Side-chain replacements in a minibinder against a DUF192 protein

The starting design was a 94-residue minibinder that rested a strand, several helices and their connecting loops against a DUF192 domain-containing protein from Paenibacillaceae. All structures and binding outcomes described here were computed rather than measured.

Target sequence: MMLINRKTGKVLANDVRMARTFWSRFRGLMFTSEFRTGTALHIQPCQSIHTFFMRYSIDVLYLDSNLRVIAVEENVKPGKFGRIHSKASSVIELPIGKVYETKTEIGQEVQFHIHQI

Starting binder sequence: MSEKIEIRKLRFKDKNGNDSVLLIIIRGGEYYLQILPEDKAEAIIEEKPEDLLRYATKAEDKEELIDALRELLKMEEIPEDLKEKIREAIKELQ

Co-folded model of the target and the binder:
């Protein structure tokens, strides 16, 4: 499953993982040693993040229910506590630098290429 | 239904030596879990404890909360004194 910035046409991730269960949404990327290149974590529902027990920095996108970027946080270091984004319905966590590489900005839409039954 | 917020603070030191809390929050049959810096958590509790729910991850039921606490017990990054507090919390929830 891929994640694409519709405005810029650039690929944010080639392998999007879903965090939908309580444990996966709470854990996020905690306790992991690396964030593999080309991977993203989509956490839904989600309005805030923290980076306690993380070993690396990340980029973060906050999405509304139409997959529109309503907030961006780049280079979020471990041990940080994020703000509440009341309009967010989900969050995308990305390897550091992907937001800059793809020129992703507030107001732009992202698109999943998923196939489900 | 009761709308009182029950808050259990499981204090621990993070790997930088800073005071942190694992929060178990219960409101009217709803179960929540979150990690915050202790000073942040205490400031919210003093001002408006309901605001903790805005940060916390909501479980569907008590069993999901207990299962997540058991997953934390498996993590070597969790300090042993926090693990002891987690075990006590599980015992009291059952």
């Amino acid at each position: 499953m891929m994640l694409i910035n519709r405005k810029t046409g650039k690929v944010l991730a080639n392998d999007v993982r879903m965090a939908r269960t309580f444990w996966s949404r709470f854990r996020g990327l905690m306790f992991t040693s690396e964030f593999r290149t080309g991977t993203a974590l989509h956490i839904q529902p989600c309005q805030s993040i923290h980076t306690f027990f993380m070993r690396y920095s990340i980029d973060v996108l906050y999405l509304d229910s139409n997959l529109r970027v309503i907030a961006v946080e780049e280079n979020v270091k471990p041990g940080k506590f994020g703000r509440i984004h009341s309009k967010a319905s989900s969050v995308i966590e990305l390897p550091i630098g992907k937001v800059y590489e793809t020129k992703t900005e507030i107001g732009q839409e992202v698109q999943f290429h998923i196939h489900q039954i | 239904m009761s709308e009182k917020i029950e808050i259990r603070k499981l204090r621990f030191k993070d790997k930088n030596g800073n005071d942190s809390v694992l929060l178990i929050i219960i409101r009217g049959g709803e179960y929540y879990l979150q990690i915050l810096p202790e000073d942040k958590a205490e400031a919210i509790i003093e001002e408006k404890p309901e605001d903790l729910l805005r940060y916390a991850t909501k479980a569907e039921d008590k069993e999901e909360l207990i299962d997540a606490l058991r997953e934390l017990l498996k993590m070597e990054e969790i300090p042993e004194d926090l693990k002891e507090k987690i075990r006590e919390a599980i015992k009291e929830l059952q």

The site was rich in aromatic rings. The target's helical F22, W23 and F26 met the binder's third helix and nearby residues, including L33 and T57. In the target's loops, F52 and F53 met the binder's third strand, while F81 and I84 met its second helix. Binder Q34 hydrogen-bonded to target H50, and the backbone of binder K58 to target R25. This design served as the current lead at the outset, and each mutant was made from, and compared with, the lead of the moment.

Predicted binding with A59H and E64R worsened sharply. Both original residues had touched target F22, and the mutant could not be placed reliably on the target. Larger side chains may have crowded that ring, and the pair was dropped.

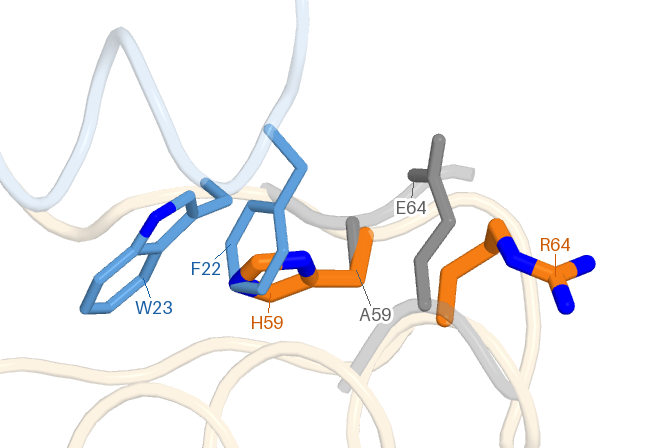
A59H and E64R overlaid on the earlier pose near target F22 and W23, with old side chains gray, new ones orange and target residues blue. Dashes in these pictures mark polar contacts in a single prediction; the text counts only contacts that most of the models share.

In the S20A, L22N, A68I and I78F mutant, the modelled interaction was greatly weakened. Binder A68 had lain against target F22 and W23, and I78 against F31 and F53, while the other two made only glancing contacts. No dependable pose emerged to show which replacement mattered.

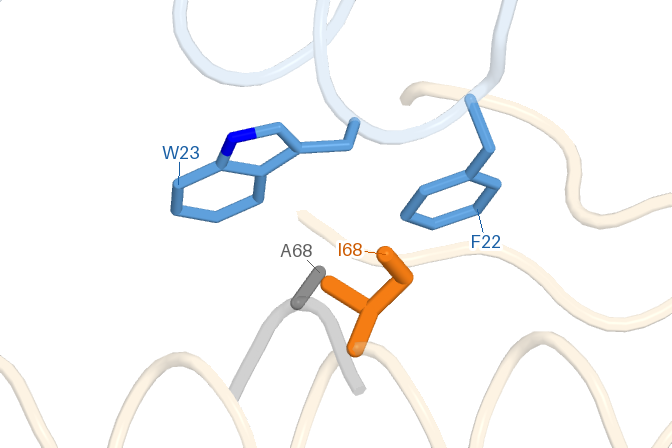
A68I beside target F22 and W23.

With K15R and E64V applied, predicted binding was roughly maintained. Valine kept the contact with target F22, suggesting that position 64 did not need a charge. The new R15 sat near the similarly charged target R55, and binder M75 lost target W23. Neither replacement was kept.

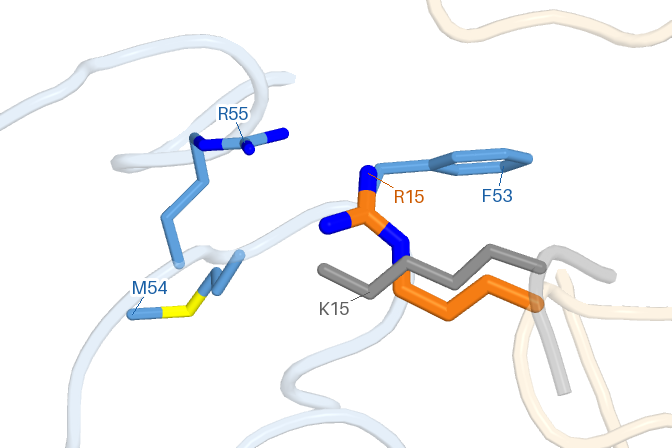
K15R near target F53, M54 and R55.

The F12A and A68K mutant was predicted to lose much of its affinity, and its position on the target was uncertain. F12A removed a ring that had touched target F53, while A68K put a long, charged side chain beside target F22 and W23. Either could have been responsible.

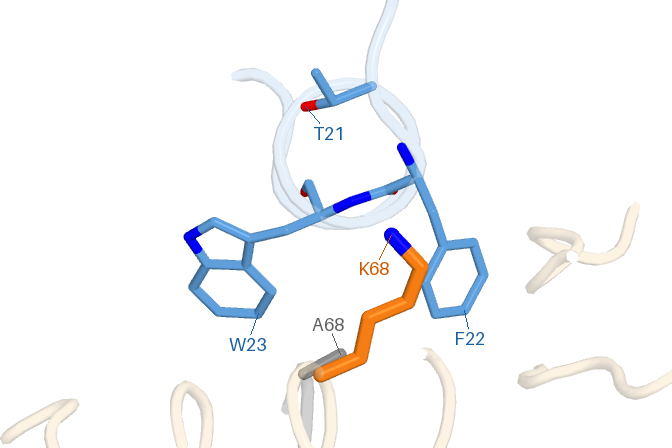
A68K overlaid on the earlier pose near target T21, F22 and W23.

For M75L with I78L, the computed verdict was steady binding, and the lead stayed unchanged. L75 held target F31 but lost W23, L78 lost F53 and only grazed F31, and binder L72 also left F31. This loop appeared to tolerate looser packing.

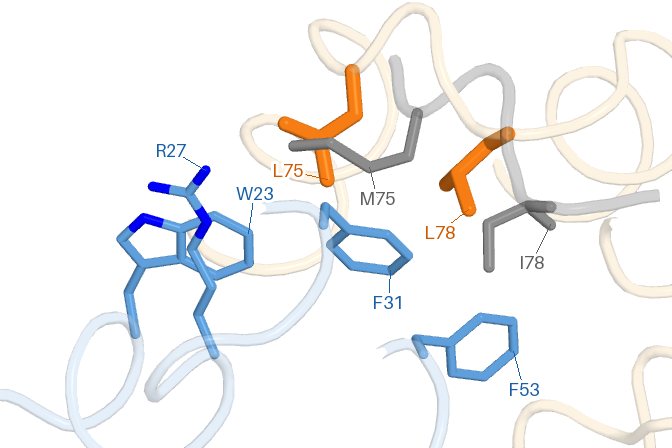
M75L and I78L among target W23, R27, F31 and F53.

With S20Q and E77G present, the binder's grip was expected to hold. Glycine gave up contact with target F31 and a salt bridge to target R55, while Q20 lay more fully against F52 than serine had. The salt bridge was perhaps dispensable, or its loss was offset. The pair was not adopted.

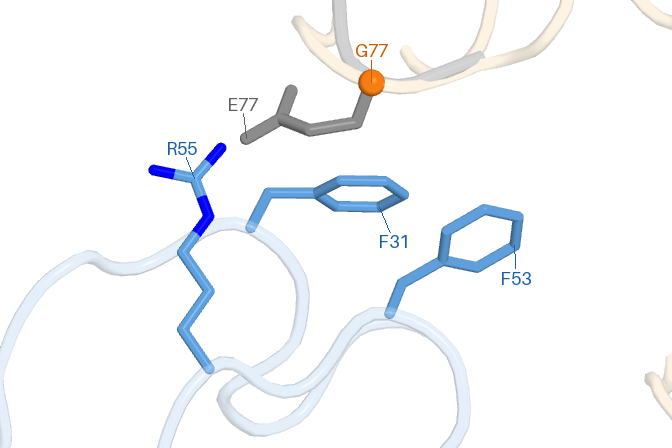
E77G near target F31, F53 and R55.

Modelled binding with L36S, P37A, K58G and M75Q worsened greatly, leaving no trustworthy pose. L36, P37 and M75 had covered target F81, F52, W23 and F31 between them, so smaller or more polar residues plausibly cost nonpolar packing. K58 had bonded to target R25 through its backbone, which glycine could in principle still do.

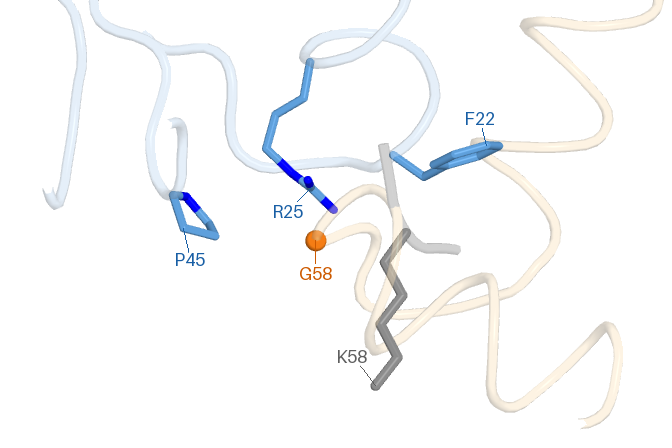
K58G overlaid on the earlier pose near target F22, R25 and P45.

In the F12Y, R54W, E64L and E71G mutant, the predicted interaction was severely weakened. The original residues had touched target F53, I84, F22 and W23, respectively. With changes so widely spread and no settled pose, the cause remained open.

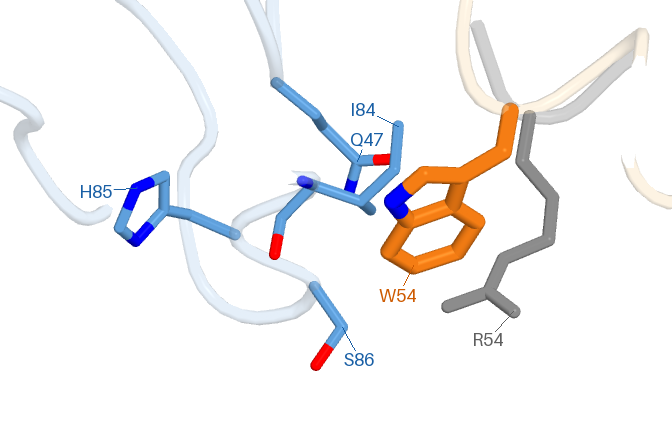
R54W overlaid on the earlier pose near target Q47, I84, H85 and S86.

With I35M and Y55R applied, predicted binding was greatly enhanced. Methionine kept target F26 and F53 and traded F52 for F31, perhaps because its flexible, unbranched chain fitted better among the rings. The binder's new R55 retained tyrosine's contacts with target F81 and I84 and added a hydrogen bond to the backbone of G82. Elsewhere, binder S20, L36 and I44 gained contacts, while L72 and I78 lost some. The two replacements could not be credited separately, and the mutant became the current lead.

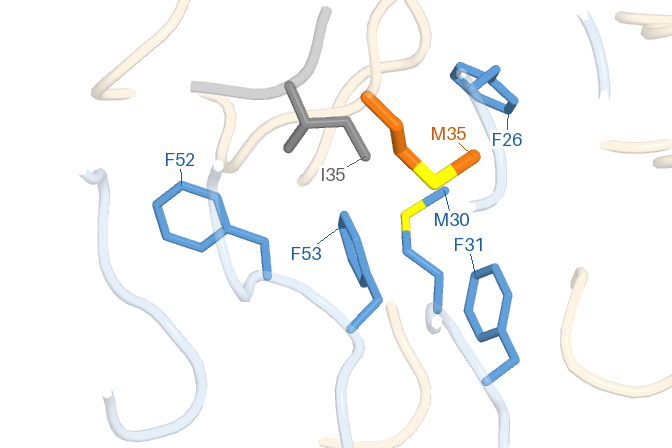
I35M among target F26, M30, F31, F52 and F53.

The M35H and K40H mutant was predicted to lose a great deal of affinity. H35 touched target F52 and F53 but lost F26 and F31, while H40 gave up lysine's contacts with F52 and F81. The hydrogen bond from binder Q34 to target H50 also disappeared. A rigid, polar ring was probably a poor substitute for methionine here.

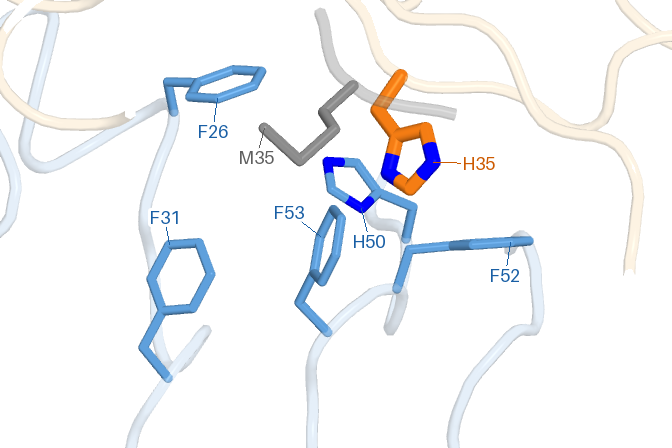
M35H among target F26, F31, H50, F52 and F53.

For V21A with D51E, the computed verdict was improved binding, and both were carried into the new lead. The contacts did not explain this. Position 21 had no lasting target contact in either form, position 51 only brushed target I84, and binder A68 lost W23.

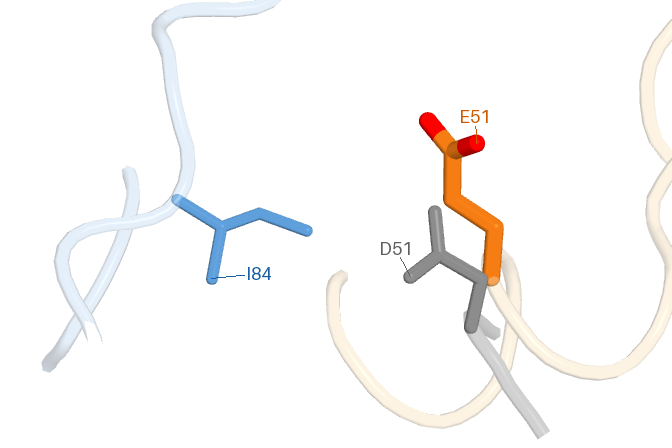
D51E beside target I84.

With D14N, R55I, A59E and E77Y present, the binder's hold was expected to loosen drastically, and no reliable pose was found. Isoleucine could not offer a side-chain hydrogen bond to target G82, and A59E brought a charge beside target F22. These were plausible costs, though the changes near target F53 and F31 may also have contributed.

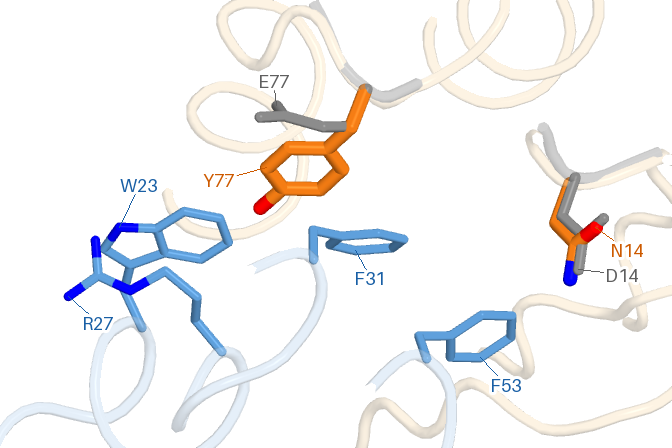
E77Y and D14N overlaid on the earlier pose near target W23, R27, F31 and F53.

Predicted binding with S20Q and Q34L worsened considerably. Q20 lost serine's contact with target F53, and L34, unable to make the hydrogen bond to H50, merely skimmed F26. Binder K40 also left target F52. S20Q had been tolerated earlier, which cast suspicion on Q34L, although the background and accompanying replacement had differed.

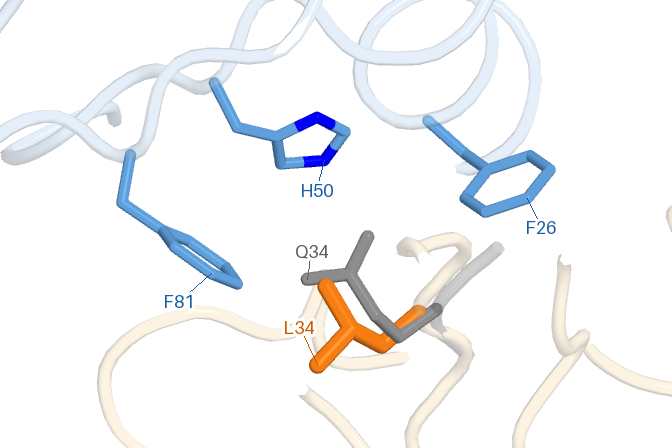
Q34L near target F26, H50 and F81.

In the Y31L, D39K, A68G and M75L mutant, the modelled interaction was strengthened, and it became the current lead. Binder positions 31 and 39 stayed clear of the target. G68 only brushed target F22 and W23, where alanine had rested on F22, and L75 kept methionine's contacts with W23 and F31. Glycine may have left the rings more room, but no new packing accounted for the gain.

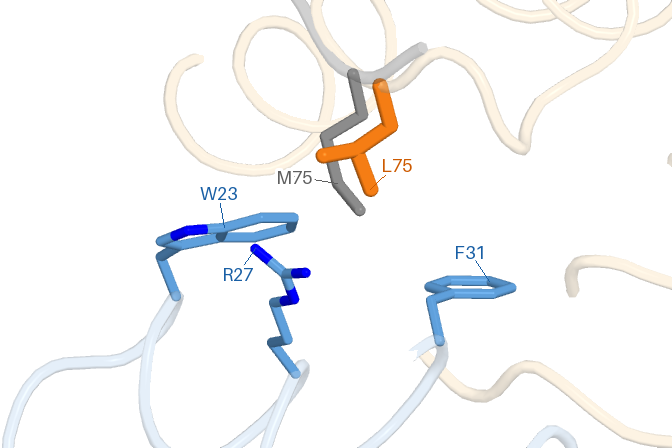
M75L near target W23, R27 and F31.

With L22P, K40E, L72H and E77S applied, predicted binding was sharply reduced, and the pose became uncertain. Proline could have disrupted the binder's second strand, and histidine replaced a leucine lying against target W23 and F26. K40 and E77 had touched target F52 and F31, so there were several possible causes.

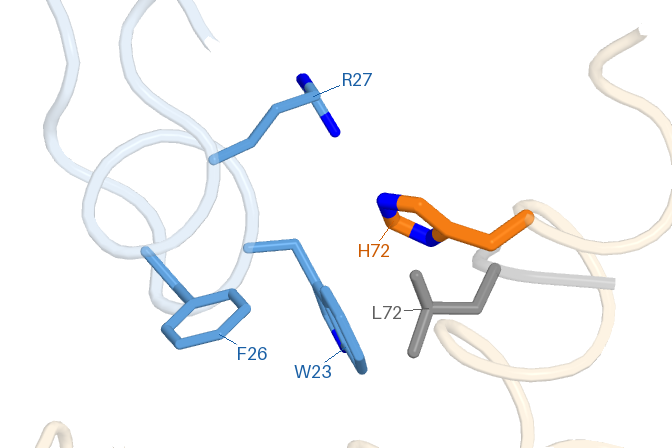
L72H near target W23, F26 and R27.

The L36T and L72I mutant was predicted to lose affinity. T36 still met target F52 and F81, I72 still met W23 and F26, and binder F12 and K40 even gained contacts. Those contacts offered no explanation, though side chains that branch close to the backbone may have fitted less snugly than leucine.

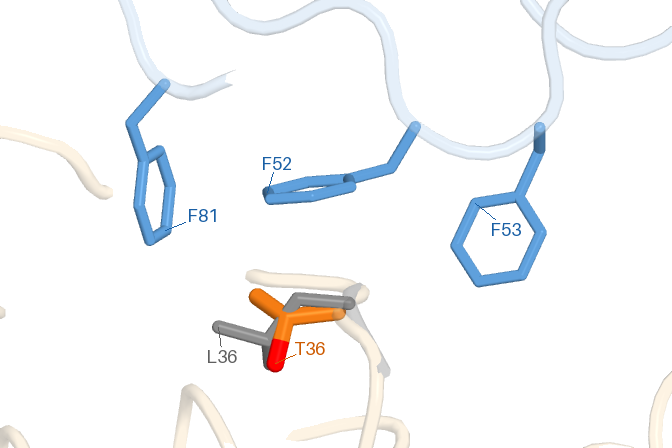
L36T near target F52, F53 and F81.

For M35Q with L36A, the computed verdict was much poorer binding. Q35 kept target F53 but lost F26 and F31, and A36 kept F81 but lost F52. Glutamine resembles methionine in length, so its polarity was a likely liability, as with histidine earlier. The shortening at position 36 may have added to the loss.

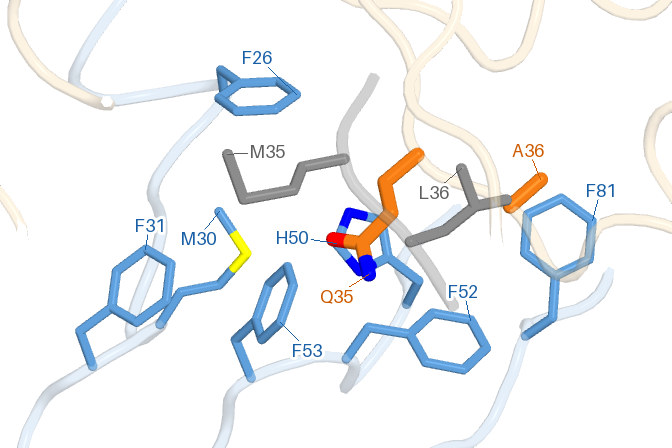
M35Q and L36A among target F26, M30, F31, H50, F52, F53 and F81.

With S20A, Q34H, R55W and T57Q present, the binder's hold was expected to loosen greatly. Yet A20 kept target F53, H34 lay against H50, and W55 preserved arginine's packing and its bond to G82. Q57 even added a hydrogen bond to target R25. The contacts left the loss unexplained, and the G82 bond evidently did not guarantee a favorable prediction.

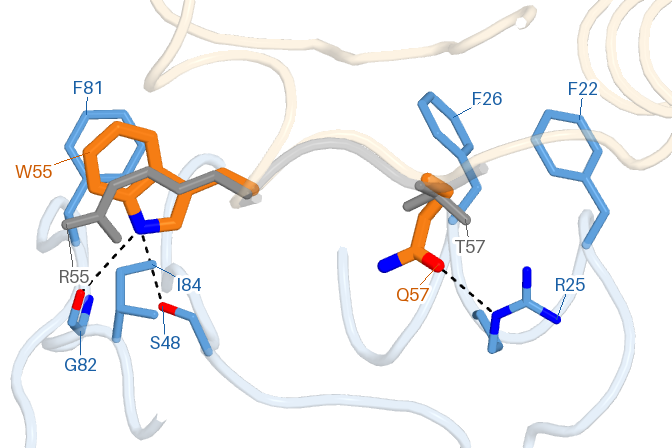
R55W and T57Q among target F22, R25, F26, S48, F81, G82 and I84.

Modelled binding with P37D and G68E worsened steeply. D37 still touched target F52, and E68 pressed against F22, W23 and F26, while binder L75 lost W23. Both replacements put a carboxylate against aromatic rings, where the cost of shedding water probably outweighed any added packing.

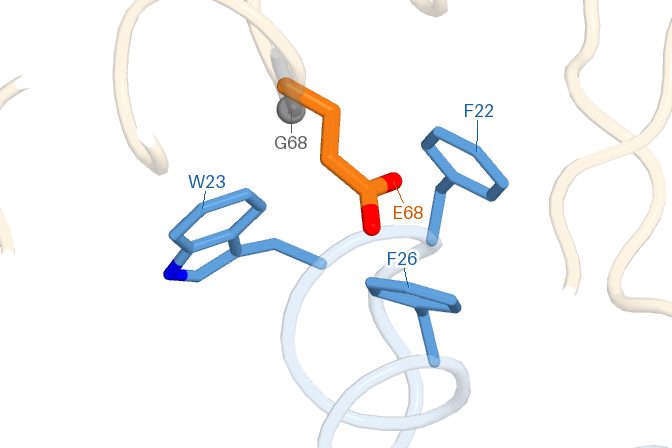
G68E among target F22, W23 and F26.

The best design overall was therefore the lead carrying V21A, Y31L, I35M, D39K, D51E, Y55R, A68G and M75L. It was predicted to bind far better than the starting design, and its interface was modelled with confidence.

Final binder sequence: MSEKIEIRKLRFKDKNGNDSALLIIIRGGELYLQMLPEKKAEAIIEEKPEELLRRATKAEDKEELIDGLRELLKLEEIPEDLKEKIREAIKELQ

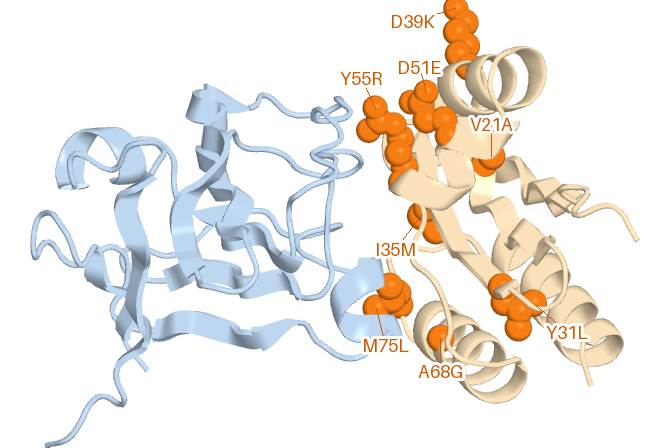
The whole final complex, with the target pale blue, the binder pale orange and side chains that differ from the start as orange spheres.

Taken together, the predictions favored close nonpolar packing on the target's aromatic rings. Methionine at binder position 35 spanned target F26, F31 and F53, while L36 and P37 covered F52 and F81. Binder L33, T57, A59 and L65 met target F22, and leucines at 72 and 75 met W23. Position 68 did best when small, as alanine or glycine. Among polar features, the favored design had arginine at 55, lying on target F81 and I84 and bonding to the G82 backbone, along with glutamine at 34 near target H50 and a backbone bond from K58 to target R25.

The predictions argued against polar side chains at binder position 35, shorter ones at 36, added bulk or charge at 59 and 68, and replacing L72 or R55. Because every mutant combined several replacements, these preferences remained inferences, and extra contacts alone were no assurance of better predicted binding.